# A nanobody against an Enterobacterales LprI family protein

The surface this nanobody covers is mostly helical, with a methionine-rich hydrophobic patch flanked by acidic side chains and an adjoining loop. It belongs to a lysozyme inhibitor LprI family protein from Enterobacterales, and the sequence may represent just one domain.

Target: MKKILVFLLVMSPAAYVSASECGDAMTQSAMNECVLKEYKASDKTLNQTYREVFKHTEGDQRKLLKAAQNAWIGYRDSDCKFQSYRSGEGAVRPMNMALCLKEKTIQRTTELKKMLDCPEGDVSCPI

Starting nanobody: QVQLVESGGGLVQAGGSLRLSCAASGFTISGAFAYWYRQAPGKEREWVAAISASGTKTRYADSVKGRFTISRDNAKNTVYLQMNSLKPEDTAVYYCNVLKQVRRHYYVEYWGQGTQVTVSA

Co-folded model of the target and the binder:
Amino acid sequence: MKKILVFLLVMSPAAYVSASECGDAMTQSAMNECVLKEYKASDKTLNQTYREVFKHTEGDQRKLLKAAQNAWIGYRDSDCKFQSYRSGEGAVRPMNMALCLKEKTIQRTTELKKMLDCPEGDVSCPI
Amino acid sequence: QVQLVESGGGLVQAGGSLRLSCAASGFTISGAFAYWYRQAPGKEREWVAAISASGTKTRYADSVKGRFTISRDNAKNTVYLQMNSLKPEDTAVYYCNVLKQVRRHYYVEYWGQGTQVTVSA
């Protein structure tokens, strides 16, 4: 059954961790839509990860987690406005904004995931 | 001294060919998206062709498909538009446009000044 072993001839493009689907966008508008879609996907993954961490908290710790996440959202949005300020007045600014938002969202997701991967008894882990 | 400069435009009879060049200076086009646009008198600027950042994919407006070919030569830091079977309707100023990632998650857009193409009947 050789066809089952055509293993990734499709070798799906080392469609890398980067914005691979956006590499083929053929207009500025298409690029903006693609990057925005990638950001929304990263935000969904963040929310899923946050809910998993949330399940491991209760009482005052849970309140602190919510407060930290809300503060982080405020930081993300404000810093990305700052970082994209000099992109000019054109369509590139929303693209750079969405790229910034995506990068920070992925980084926060990584931070939260590390809390879930802590070895039993590791006192450096908050949960 | 960052700029894109188009050249190769001119007057040509219908059915003829022209090759436009778009030379970049002050930055490299390697890994950048590149586009050609055109603007006829009294009309809005319209997209003509695109080449992906990897250089492996090209796309064309329906009005030029099969007649125009976009390409790039990263060693010469230049984007090309080969225009064959030219028609009077192709008369326009042709603009080169490059979308370059200049750092992680940040792009800058560059435009050339344009080159005139005139196709006589």

All structures and outcomes here are computed, not measured, with each effect judged by comparing the scores of predicted interfaces. Numbering runs sequentially along each chain and follows no antibody scheme.

At the start, the binder's CDR1 and CDR2 meet target G23, D24, M26 and M31, while CDR3 lies across target S87, V92, M95, N96, L99 and E103. Both chains have an L99. Every mutation is in the binder, and each variant is built on and compared with the working design, the best so far.

## A53P+T56D

A53P+T56D, both in CDR2, scores above the starting nanobody and becomes the working design. Binder A53 only grazes target G23, and neither P53 nor either residue at 56 keeps a consistent contact. Elsewhere, binder Y35 gains a hydrogen bond to the backbone of target M26. The benefit may come indirectly through loop shape, but neither mutation can be credited alone.

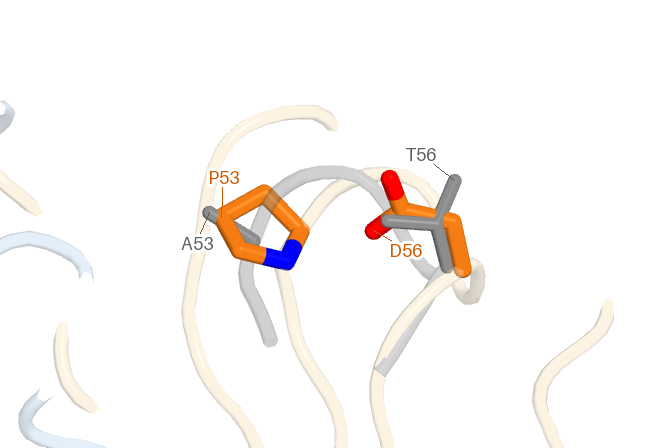
A53P+T56D, with the old binder overlaid on the new pose and no target residue near enough to draw; close-ups show old side chains in gray, new ones in orange and target residues in blue. Here and below, any dashes link polar atoms that lie close in one sampled model; some don't hold up in repeat predictions, and the text doesn't count them.

## L99H

L99H, in CDR3, scores below the working design and is dropped. The binder's leucine rests against target M31 and M95, whereas the histidine variant cannot be placed reliably. A polar ring is probably a poor substitute for an aliphatic side chain among methionines.

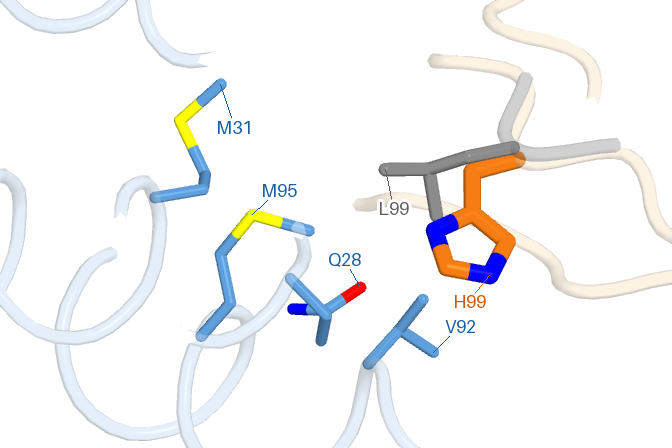
L99H with target Q28, M31, V92 and M95.

## F33M+I51R+E109A

With F33M+I51R+E109A, one mutation in each CDR, the score is about level and the working design stays. Binder M33 keeps phenylalanine's contact with target M26 but loses M31. Position 51 only brushes target M26 either way, and A109 still meets target V92. Binder R104 loses its salt bridge to target E103. The changes may be individually mild or may offset one another.

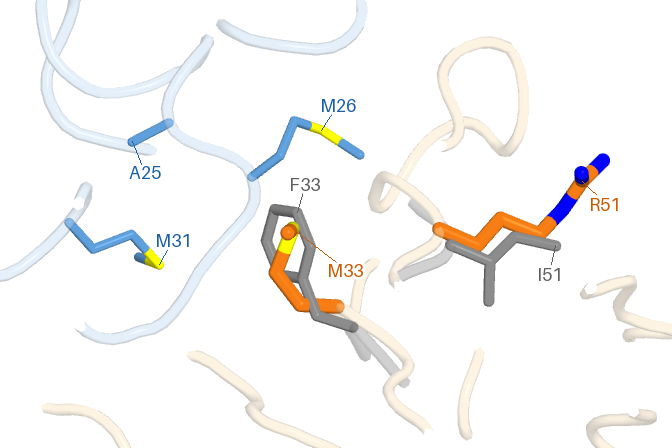
F33M and I51R with target A25, M26 and M31.

## H105N

The CDR3 mutation H105N scores above the working design and is carried forward. Histidine lies against target L99 and E103. Asparagine keeps the leucine contact and hydrogen-bonds to E103, so its amide appears to give that carboxylate a better-placed donor.

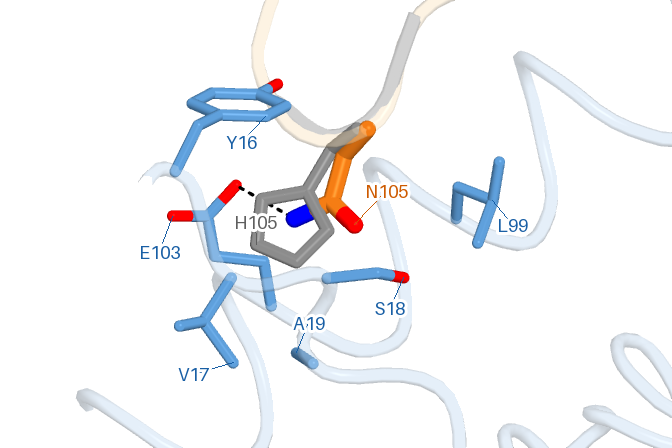
H105N with target residues including L99 and E103.

## S52Q+R103K

S52Q+R103K falls below the working design and is set aside. In CDR2, Q52 trades serine's contact with target M26 for hydrogen bonds to target D24 and the G23 backbone. In CDR3, K103 loses arginine's marginal contact with target Q83.

Binder F33 now reaches target G23, and W47 contacts M26 and bonds to its backbone, while binder Y35 and K57 lose their interactions with M26. The new hydrogen bonds may not repay this rearrangement.

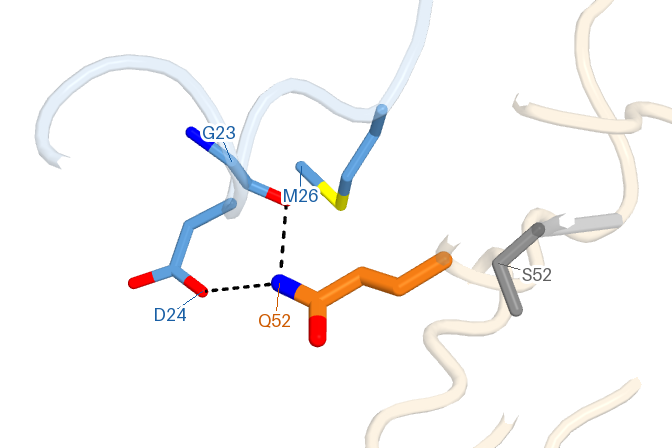
S52Q with target G23, D24 and M26.

## R59Y+R104N

Combining R59Y in CDR2 with R104N in CDR3 also scores below the working design, and neither is kept. Binder Y59 preserves the contact with target M26. N104 hardly reaches target E103, giving up arginine's salt bridge there and its hydrogen bond to the target V17 backbone.

Binder F33 gains target G23, but Y35 loses its bond to M26, and S52 and K57 lose contact with it. Either end of the interface could account for the decline.

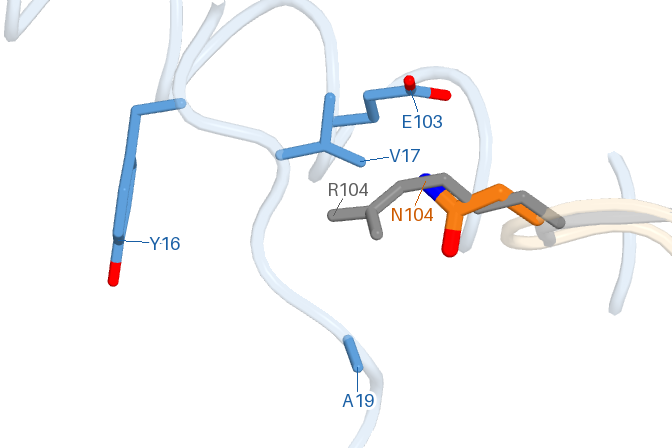
R104N with target Y16, V17, A19 and E103.

## R104L+Y107W+E109I

The CDR3 variant R104L+Y107W+E109I scores below the working design and is not adopted. Binder L104 cannot replace arginine's polar bonds and has no lasting target contact. W107 keeps the backbone hydrogen bond to target N96 and the contact with M95, but exchanges target L99 for M31. I109 still meets target V92, while framework W47 loses target T27. Added hydrophobic surface does not seem to compensate for these losses.

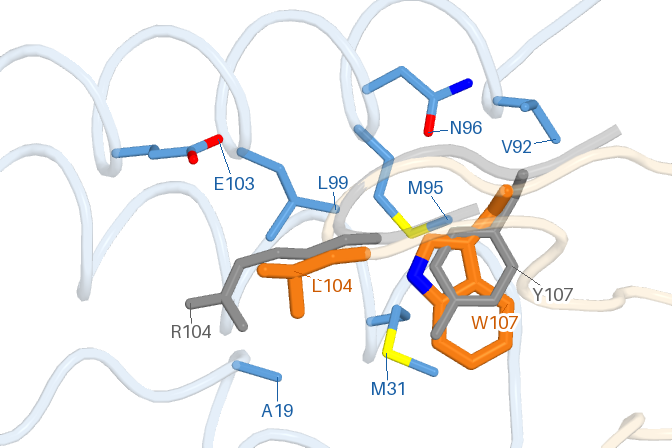
Y107W and R104L with target residues including M31, M95, N96, L99 and E103.

## L99F+Y106N+Y107V

L99F+Y106N+Y107V, all in CDR3, lands far below the working design and is discarded. Beforehand, binder L99 touches target M31, V92 and M95, Y106 hydrogen-bonds to S87 and leans on N96, and Y107 covers target M95 and L99. The variant has no dependable predicted arrangement, plausibly because so much of the hydrophobic center changes at once.

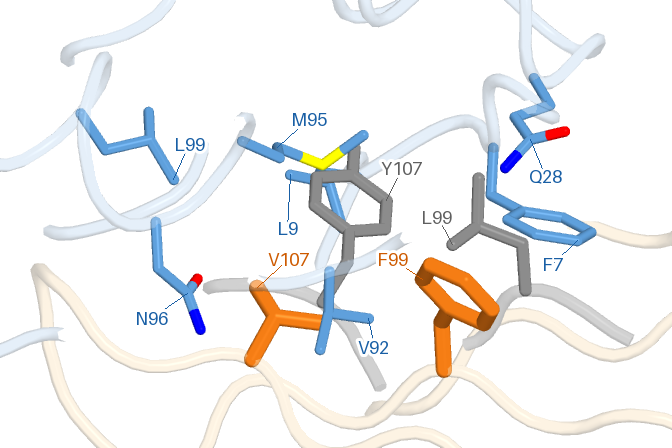
Y107V and L99F with target residues including V92, M95, N96 and L99.

## F33L+K57E+L99R

F33L+K57E+L99R, spanning all three CDRs, scores far below the working design, which stays unchanged. Binder L33 retains target M26 but loses M31. E57 forfeits lysine's salt bridge to target D24 and only skims M26. R99 leaves target M31, V92 and M95 to hydrogen-bond with Q28, and binder W47 loses target T27. Reversing a charge near D24 and vacating the hydrophobic patch are both likely costs.

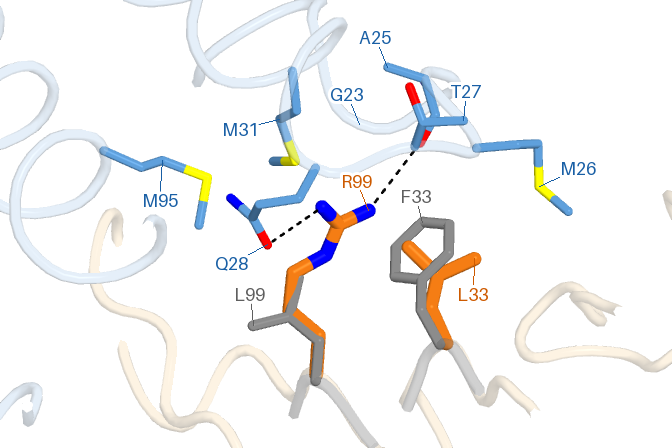
L99R and F33L with target residues including M26, Q28, M31 and M95.

## K57V+R104V+Y107S

For K57V+R104V+Y107S the score is far below the working design's, and the mutations are dropped. They remove the charges that pair with target D24 and E103, along with the ring over target M95 and L99. The resulting placement is too uncertain to show which loss matters most.

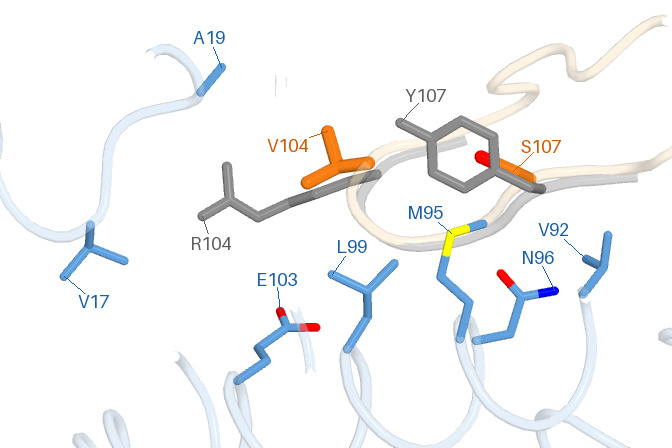
Y107S and R104V with target residues including M95, L99 and E103.

## R59T+Y107R

R59T+Y107R scores far below the working design and goes no further. It shortens a CDR2 side chain that touches target M26 and puts a charge where the binder's tyrosine covers target M95 and L99. No trustworthy pose emerges. Arginine probably suits that nonpolar surface poorly, though R59T may contribute.

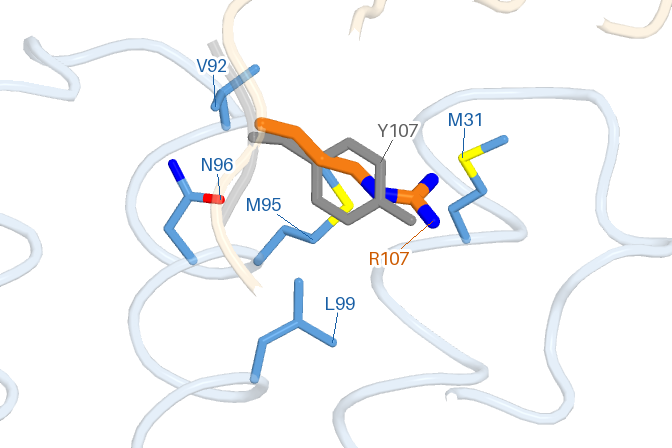
Y107R with target M31, V92, M95, N96 and L99.

## E109S

E109S, late in CDR3, lifts the score above the working design and is kept. Glutamate and serine both touch target V92, so the contacts do not explain the gain. Removing a charge beside a hydrophobic residue may help, although alanine and isoleucine bring no gain in their combinations.

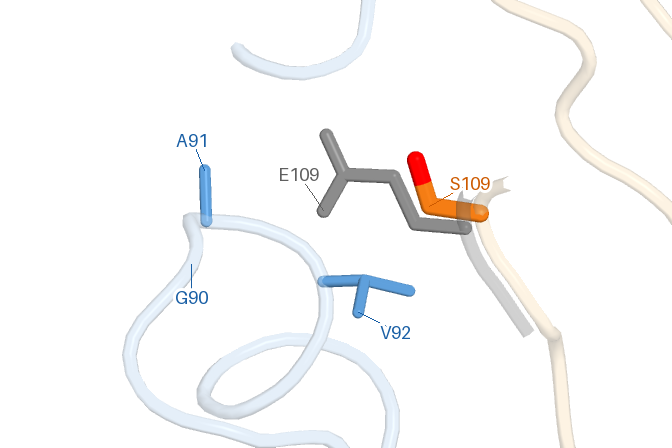
E109S with target G90, A91 and V92.

## F33Y+S52N+V108E

F33Y+S52N+V108E scores above the working design and replaces it. In CDR1, Y33 keeps target M31 and swaps M26 for G23, hydrogen-bonding to its backbone. Binder N52 touches target M26 as serine does, and position 108 in CDR3 has no stable contact before or after.

Binder R103 gains a hydrogen bond to the target Q83 backbone, R104 settles against target E103, and binder L99 shifts from target M31 to V92. The new tyrosine hydroxyl is an appealing explanation, but no variant isolates it.

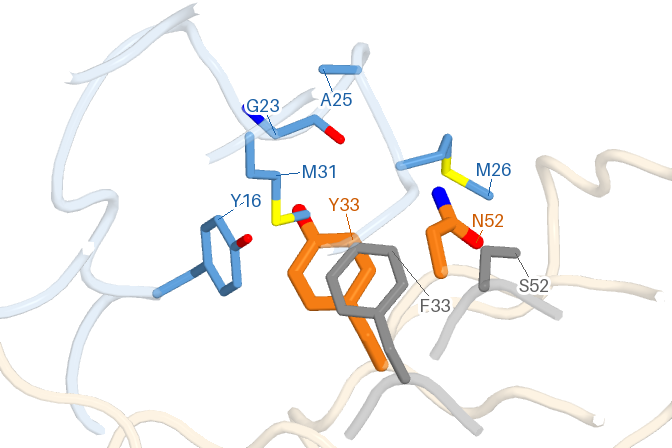
F33Y and S52N with target residues including G23, M26 and M31.

## Y33R+Y107Q

Y33R+Y107Q drops far below the working design and is not retained. Polar, flexible side chains replace the binder's rings against target G23 and M31 and against target M95 and L99. The variant cannot be positioned with confidence, suggesting that at least one ring is important.

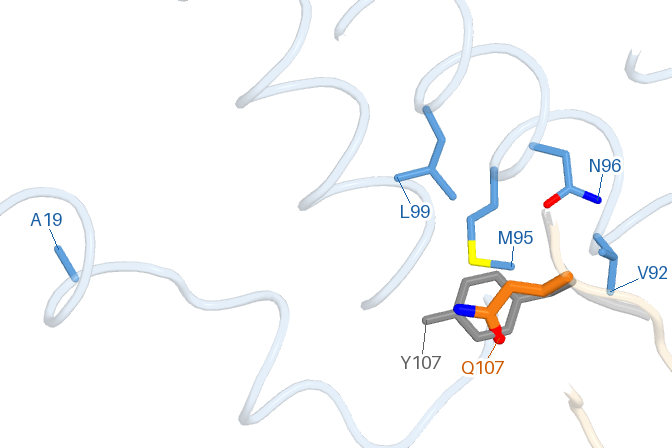
Y107Q with target A19, V92, M95, N96 and L99.

## L99Y+Y107V

The CDR3 pair L99Y+Y107V scores far below the working design and is left behind. Binder Y99 keeps target V92 and hydrogen-bonds to Q28, but leaves M95. V107 preserves the backbone bond to target N96 while losing target M95 and L99. Binder Y33, R103 and R104 also lose interactions with target G23, Q83 and E103, respectively. Uncovering M95 from both positions probably contributes.

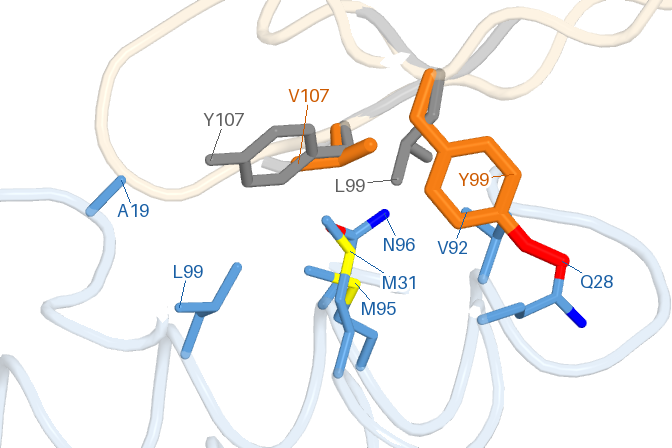
L99Y+Y107V with target residues including Q28, V92, M95, N96 and L99.

## The resulting design

The best design carries F33Y+S52N+A53P+T56D+H105N+V108E+E109S. It scores far above the start, with a confidently predicted interface.

Final nanobody: QVQLVESGGGLVQAGGSLRLSCAASGFTISGAYAYWYRQAPGKEREWVAAINPSGDKTRYADSVKGRFTISRDNAKNTVYLQMNSLKPEDTAVYYCNVLKQVRRNYYESYWGQGTQVTVSA

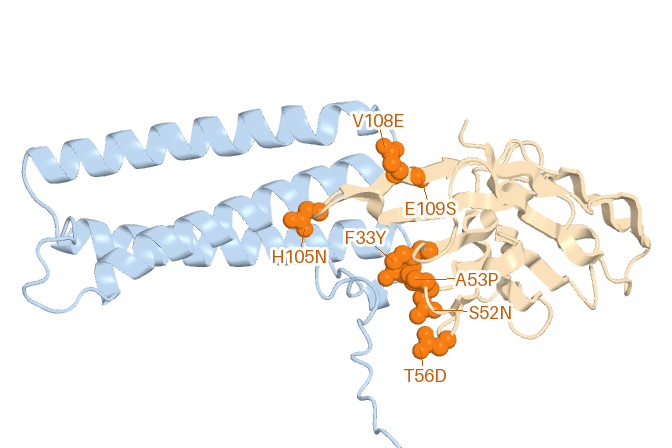
The final complex, with the target pale blue, the binder pale orange and side chains that differ from the start as orange spheres.

## What this target wants

The predictions favor a hydrophobic center, with binder L99 against target V92 and M95, and Y107 across target M95 and L99. Binder Y106 adds hydrogen bonds to target S87. Every variant altering binder 99 or 107 scores lower, although only L99H is tested alone.

Around that center, the preferred design pairs binder K57 with target D24, and both R104 and the amide of N105 with target E103. Binder Y33 and Y35 hydrogen-bond to the backbones of target G23 and M26, while N52, K57 and R59 surround M26. Serine is preferred to glutamate at binder 109. H105N and E109S are the only gains traceable to single mutations.

The predictions argue against rings or charges at binder 99, replacing Y107, and removing the positive charges at 57 and 104, with the latter changes judged only in combinations. New hydrogen bonds, such as those to target Q28, appear to be a poor trade for hydrophobic coverage.